# Binding a mixed polar and hydrophobic site on dephospho-CoA kinase

This site on the GTP-dependent dephospho-CoA kinase of *Pyrobaculum arsenaticum* mixes charged side chains, exposed loop backbone and hydrophobic residues. An antibody Fv covering it had to compensate for the water stripped from each polar group. All structures and binding outcomes here were computed, not measured.

Target: MTCYKLSRRRDLFAFPYPLTVWRDPPRSVEVVRDFVESYDIRHIYTVGDVVTRNFLEYGLAPTSVAVDEKTRRGIKVEGLGLYKRVIRVNNPPGYITEEAWAAVEEAVEGGVLIKVDGEEDMLSLAFIKLAPPRSVVAYGHYLGALVAIPVDWYRDSILRLFNYLEQCQQKA

Starting Fv: VH: EVQLLESGGDLVQPGGSLRLSCAASGFTFSSYAMSWVRQAPGKGLEWVSAISGSGGSTNYADSVKGRFTISRDNSQNTLYLQMNSLRVEDTAVYICAKDWGYSYGYFDYWGQGTLVTVSS VL: DIQMTQSPSSLSASVGDRVTITCRASQGISNYLAWFQQKPGKAPKSLIYAASSLQSKVPTQFSGSGSGTDFTLTISSLQPEDFATYYCQQYNSYPLTFGGGTKVEIK

Co-folded model of the target and the binder:
Amino acid sequence: MTCYKLSRRRDLFAFPYPLTVWRDPPRSVEVVRDFVESYDIRHIYTVGDVVTRNFLEYGLAPTSVAVDEKTRRGIKVEGLGLYKRVIRVNNPPGYITEEAWAAVEEAVEGGVLIKVDGEEDMLSLAFIKLAPPRSVVAYGHYLGALVAIPVDWYRDSILRLFNYLEQCQQKA
Amino acid sequence: EVQLLESGGDLVQPGGSLRLSCAASGFTFSSYAMSWVRQAPGKGLEWVSAISGSGGSTNYADSVKGRFTISRDNSQNTLYLQMNSLRVEDTAVYICAKDWGYSYGYFDYWGQGTLVTVSS
Amino acid sequence: DIQMTQSPSSLSASVGDRVTITCRASQGISNYLAWFQQKPGKAPKSLIYAASSLQSKVPTQFSGSGSGTDFTLTISSLQPEDFATYYCQQYNSYPLTFGGGTKVEIK
């Protein structure tokens, strides 16, 4: 997959796409769990340290996860040692690098922890593009909500955001 | 260091009841589905039952439906199997298995098992 | 219910042999197939998930292939520690089901 860089219309990337849950954990995770159980979701992917911690802590273990290496004050993500395949990637803010694409390609098969040097939030788009049927991709909204994208319903709509990305040349 | 330790296996008569336990440690128990898998002496593996991480969803093999009940206590990190109306063909080693995810169906860790003998 | 037919039920082989075990699902299961190894008196050990993905710390002589209904476990060069019984397992849908097993014995 080619490197992409966020170019314009950043407001569209911040839009609270369905499903957006405006509840604090554990209630936010419980809503997603009810959806997962009701619609026979097979794969759960989390992007971000807070989302990943909340899913692991409140009983909805992700298939694979992506976190950055920055420790937020007071935030610990317990249970990451159960992901036996660890992939480290460099991913600058606003980018989806070639190595980030390659990591997500492996991670959609499951059991992967992606540790991102840089920012991991754009990897949610890579997960949404590459996730198999019956998947949910979850990430945090900057206003504090949980966004959980069921790809069977919303993949094509969200992938139109690639129209606002530029291709880039990733140097080794 | 995931550990799964089964207990409660015993010798019982046909028609009897038995409750198995599996003590879990080394992971956030409530995040993962759990299963019971059994193996009759000299035979292959047979999946028995699964329960989601919250306990909100359960599934059973046809051979045990209506007789076995899977449950969990997330505050005690313990999985249970209540076995009623036991039959000779239920004789097996019962093995606790950790699901890889919330209800994925693939097992990454296994206990050593506890022997249930139903003798007529 | 999805029936898993595993063959052969047993085989004899020598150290260094290439061993192939097959597993067939009664209906399509995509790549939702796992392989397990079990030695006598021991718990099963996971080898492969997603038909072809090697579990961590599993030796590279093990490989898996297939999609849909037909799947294969290959041991490229049999080692002394590989004499065991092997099971396939589908996890496409409940009830979860195992193949009947393949016992790999020393010739």

HC and LC mark the binder's heavy and light chains, each numbered sequentially. Residues without a prefix belong to the target.

## Round 1: HC Gly101→Phe + LC Tyr32→Trp

With HC Gly101→Phe + LC Tyr32→Trp installed, the Fv was predicted to be a far superior binder. The glycine had only grazed Ala61, whereas HC Phe101 lay against Pro62, Thr63, Leu82, Tyr83 and Gly111. LC Trp32 gave up the tyrosine's Arg42 contact and His43 hydrogen bond, but stayed against His43 and reached Glu109 and Pro132. Greater nonpolar burial probably helped, though neither mutation was tested alone. This became the working design.

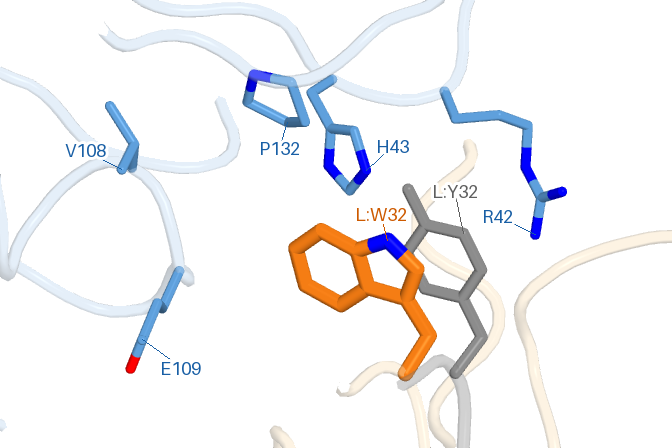
LC Tyr32→Trp, with the old side chain gray, the new one orange, and target Arg42, His43, Glu109 and Pro132 blue. Dashes in these pictures mark polar contacts in a single prediction; the text follows the consensus of the predictions, so the two can differ.

## Round 2: HC Tyr32→Val + LC Asn31→Ser

For this binder, HC Tyr32→Val + LC Asn31→Ser was modelled as binding-neutral. Valine lost most of the tyrosine's contact with Ala61 and Leu82, and serine lost the asparagine's hydrogen bond to Glu109. New contacts elsewhere, with Glu37 and Arg134, may have compensated. Neither mutation was kept.

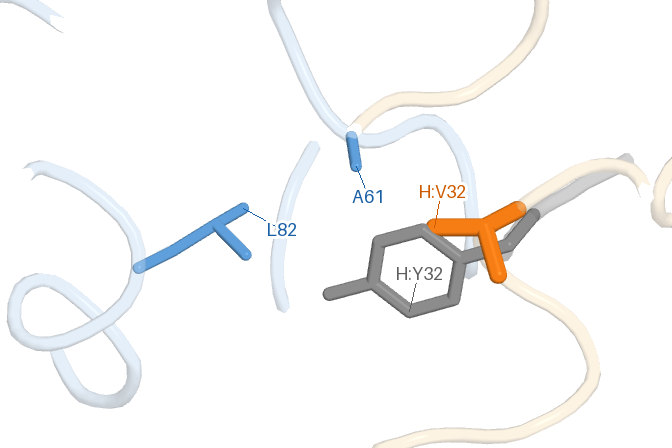
HC Tyr32→Val with target Ala61 and Leu82.

## Round 3: LC Ser93→Asp

Given LC Ser93→Asp, expected binding was essentially unaltered. The serine had only brushed Arg42, while aspartate formed a salt bridge with Arg134. Such pairs often do little more than repay the cost of desolvating their charges, which may have applied here. Serine stayed.

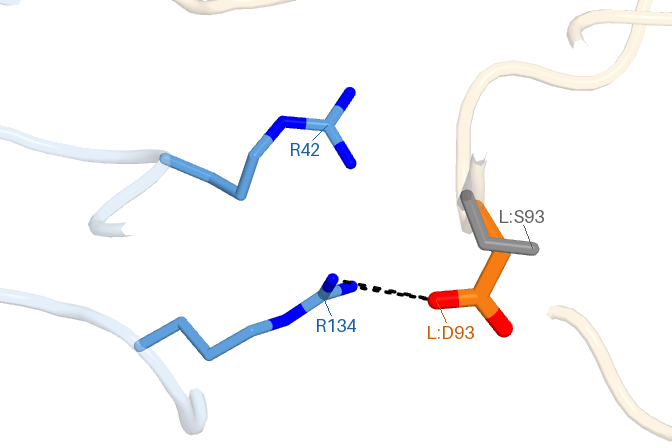
LC Ser93→Asp with target Arg42 and Arg134.

## Round 4: HC Asn59→Tyr + LC Ser30→Arg + LC Ser56→Asp + LC Ser93→Asp

The computed binding call for these four mutations was no change. Two previously idle positions reached the target: HC Tyr59 hydrogen-bonded to Asp40, and LC Arg30 rested on Pro132 and Pro133. LC Asp56 met Lys84 as serine had, and LC Asp93 again paired with Arg134. Contacts lost elsewhere with Glu37 and Gly59 may have offset these additions. The set was dropped.

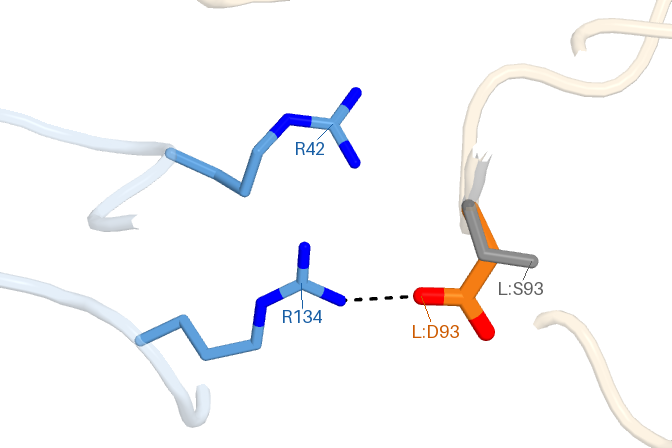
LC Ser93→Asp with target Arg42 and Arg134.

## Round 5: HC Ser103→Phe

With HC Ser103→Phe in place, predicted binding fell. The serine hydroxyl had hydrogen-bonded to the backbone of Ile41 and Arg42, whereas phenylalanine kept only the bond from its own backbone to Arg42. HC Tyr32 and HC Trp100 also lost Leu82, despite gains elsewhere. The ring probably removed a useful polar anchor and shifted its neighbours, and it was not kept.

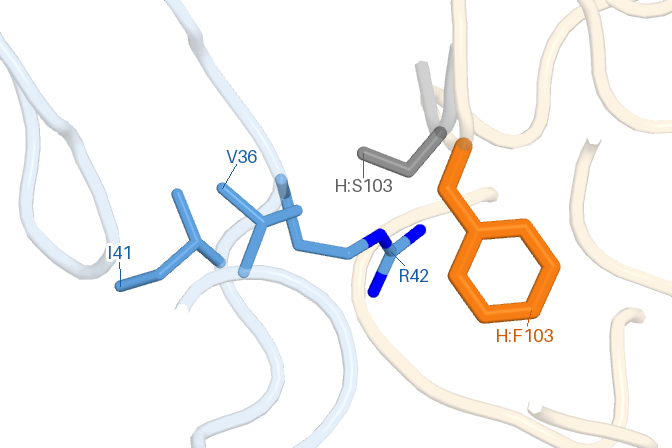
HC Ser103→Phe with target Val36, Ile41 and Arg42.

## Round 6: LC Ser53→Lys

With LC Ser53→Lys installed, the Fv was predicted to be an equivalent binder. Serine had scarcely reached Glu109, while lysine formed salt bridges with both Glu106 and Glu109. The charges were complementary, but water may have screened their attraction. The working design was unchanged.

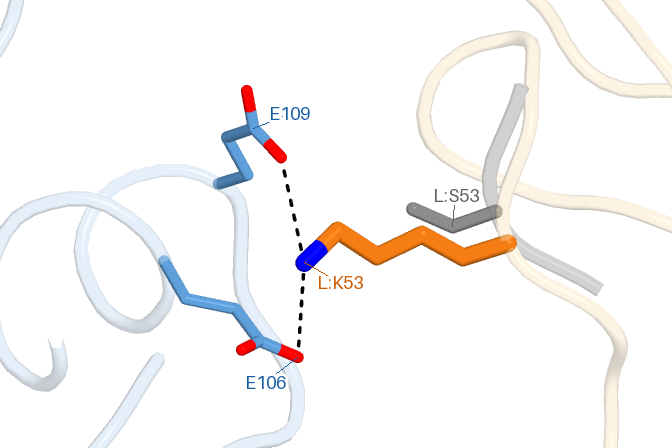
LC Ser53→Lys with target Glu106 and Glu109.

## Round 7: HC Ser57→Arg + HC Asn59→Tyr + LC Ser56→Asp + LC Asn92→Tyr

For this binder, the combination slightly helped modelled binding. HC Arg57 turned a marginal contact with Glu37 into packing and a hydrogen bond to its backbone, while HC Tyr59 just reached Asp40. LC Asp56 stayed on Lys84, and LC Tyr92 retained the main-chain bonds that asparagine had made to Arg42 and Arg134.

Elsewhere, HC Trp100 traded Leu82 for Gly110, and LC Trp32 traded Glu109 for Arg42 and Arg134. No single mutation could be credited, and all four entered the working design.

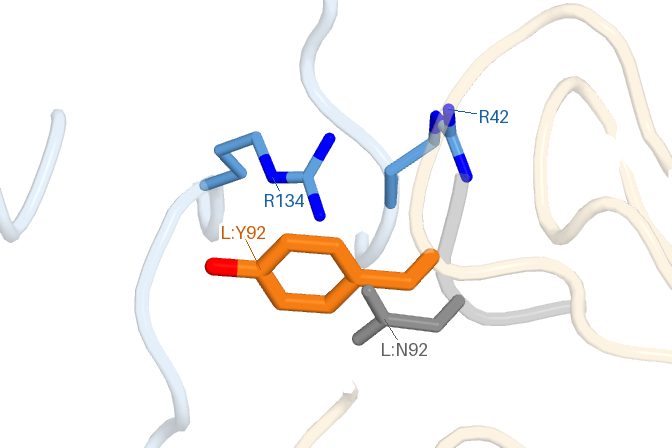
LC Asn92→Tyr with target Arg42 and Arg134.

## Round 8: LC Ser93→Tyr

Given LC Ser93→Tyr, expected binding was about the same. Where serine had skimmed Arg42, the ring lay against Arg134, but LC Tyr49 came away from Glu109. The exchange may have been an even one, and serine was retained.

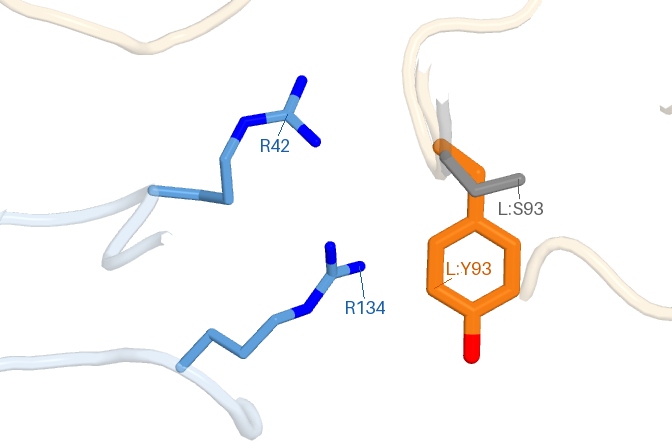
LC Ser93→Tyr with target Arg42 and Arg134.

## Round 9: HC Ser103→Phe + LC Ser30→Arg + LC Ser93→Asp

The computed binding call for this trio was a loss. HC Phe103 forfeited the serine's bond to the Ile41 backbone, and HC Arg57 left Glu37. LC Arg30 only grazed Pro132 and Pro133. LC Asp93 paired with Arg42 and Arg134 but sat near the like-charged Asp40. Round 5 made phenylalanine the likeliest cause, though repulsion may have contributed. None was kept.

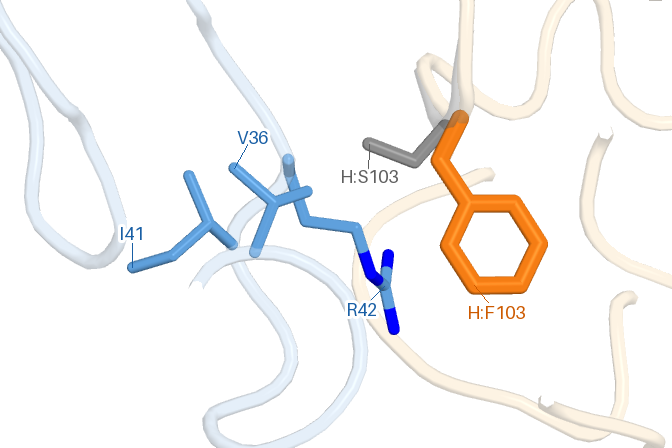
HC Ser103→Phe with target Val36, Ile41 and Arg42.

## Round 10: HC Ser30→Arg + LC Leu96→Tyr

With HC Ser30→Arg + LC Leu96→Tyr in place, predicted binding stayed level. HC Arg30 replaced a faint Gly59 contact with packing against Tyr58 and Gly59 and a bond to the Glu57 backbone. LC Tyr96 hydrogen-bonded to Arg42, where leucine had made no lasting contact. HC Arg57 lost its bond to Glu37, but the contacts did not clearly explain the flat result. The pair was dropped.

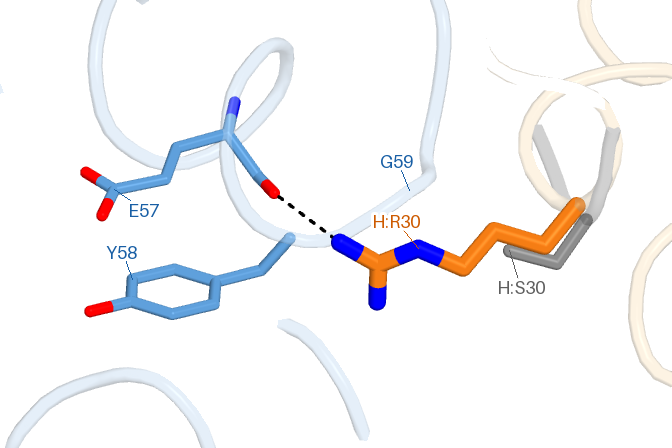
HC Ser30→Arg with target Glu57, Tyr58 and Gly59.

## Round 11: HC Ser103→Phe + LC Gln55→Glu + LC Leu96→Tyr

With these three installed, the Fv was predicted to be an inferior binder. HC Phe103 exchanged the bond to Ile41 for glancing contacts with Val36, Asp40, Ile41 and Arg42. LC Glu55, like glutamine, stayed off the target. The LC Tyr96 bond to Arg42 and a new salt bridge from LC Asp56 to Lys84 apparently could not compensate, and the working design stood.

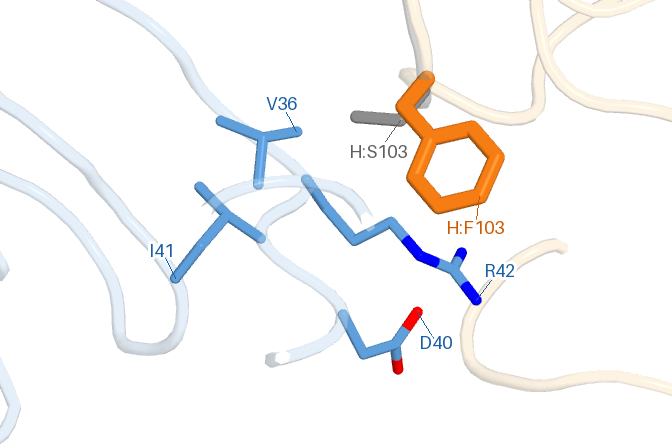
HC Ser103→Phe with target Val36, Asp40, Ile41 and Arg42.

## Round 12: HC Thr28→Lys + HC Ser103→Phe + LC Ser30→Arg

For this binder, the set was modelled as binding-neutral. HC Phe103 again lacked the Ile41 bond, though its backbone bonded to Arg42. From previously unengaged positions, HC Lys28 bonded to the Glu57 backbone and LC Arg30 met Pro133. HC Arg57 also gained a salt bridge with Asp40. These additions may have masked a cost from phenylalanine. The set was not adopted.

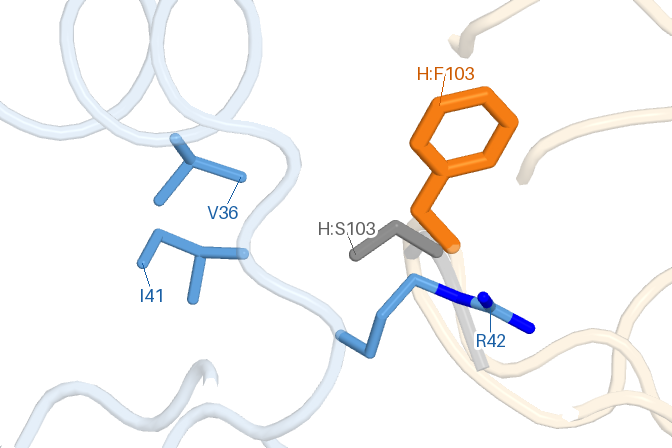
HC Ser103→Phe with target Val36, Ile41 and Arg42.

## Round 13: HC Thr28→Lys + LC Ser30→Arg + LC Ser53→Lys

Given these three mutations, expected binding was slightly improved. HC Lys28 lay along Glu57 and bonded to its backbone, and LC Arg30 rested on Pro133, contacts their shorter predecessors had lacked. LC Lys53, like serine, hardly reached Glu109, and LC Tyr49 lost that residue. Extra reach or positive charge may have helped, but the contributions were not separated. All three were carried forward.

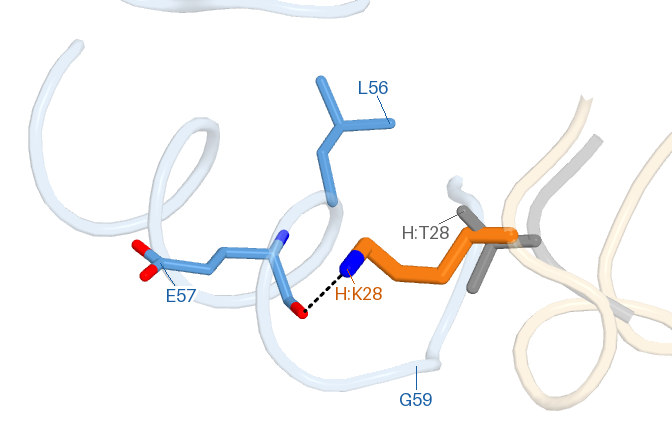
HC Thr28→Lys with target Leu56, Glu57 and Gly59.

## Round 14: HC Tyr32→Phe + LC Ala50→Lys + LC Tyr92→Gln

The computed binding call for this combination was no change. HC Phe32 kept Ala61 and added Leu82. LC Lys50 replaced alanine's simple Glu109 contact with a salt bridge and bonded to His43, while LC Gln92 preserved the main-chain bonds to Arg42 and Arg134. Losses at HC Ser54 and HC Ser103 may have cancelled the gains. None was kept.

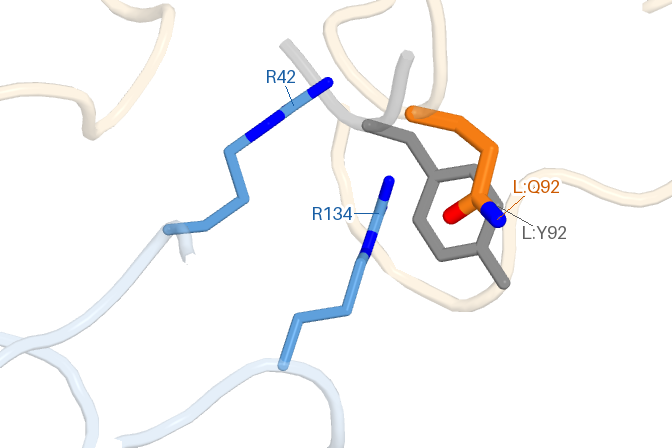
LC Tyr92→Gln with target Arg42 and Arg134.

## The resulting design

The round 13 design was the best overall, with predicted binding far better than at the start. It combined the mutations of rounds 1, 7 and 13.

Final Fv: VH: EVQLLESGGDLVQPGGSLRLSCAASGFKFSSYAMSWVRQAPGKGLEWVSAISGSGGRTYYADSVKGRFTISRDNSQNTLYLQMNSLRVEDTAVYICAKDWFYSYGYFDYWGQGTLVTVSS VL: DIQMTQSPSSLSASVGDRVTITCRASQGIRNWLAWFQQKPGKAPKSLIYAASKLQDKVPTQFSGSGSGTDFTLTISSLQPEDFATYYCQQYYSYPLTFGGGTKVEIK

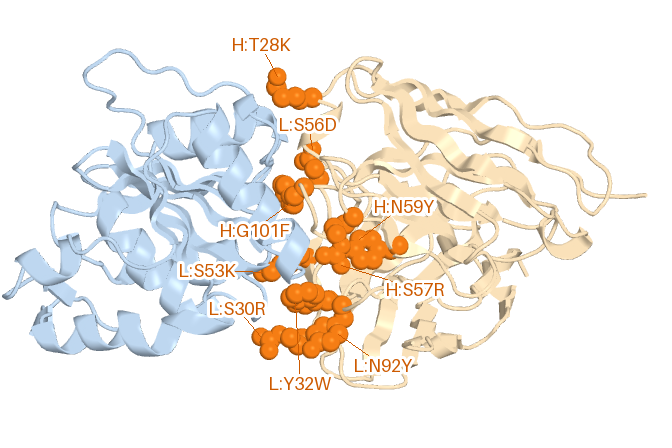
The final complex, with the target pale blue, the binder pale orange and side chains differing from the start as orange spheres.

## What this target wants

The predictions favored an aromatic core: HC Phe101 against Pro62, Leu82 and Tyr83, and LC Trp32 against His43 and Pro132. This pair gave the only large gain. Beside them, HC Trp100, HC Tyr102 and HC Tyr104 carried much of the interface but were never varied. Binder backbone held Arg42 and Arg134, with Asn, Tyr or Gln all serving at LC position 92.

Long basic side chains, notably HC Lys28, HC Arg57 and LC Arg30, were mildly favored, though only within certain combinations. New salt bridges alone, from LC position 53 or 93, brought no predicted benefit. At HC position 103, the predictions favored keeping a small hydroxyl side chain bonded to the Ile41 backbone and avoiding a bulky phenylalanine.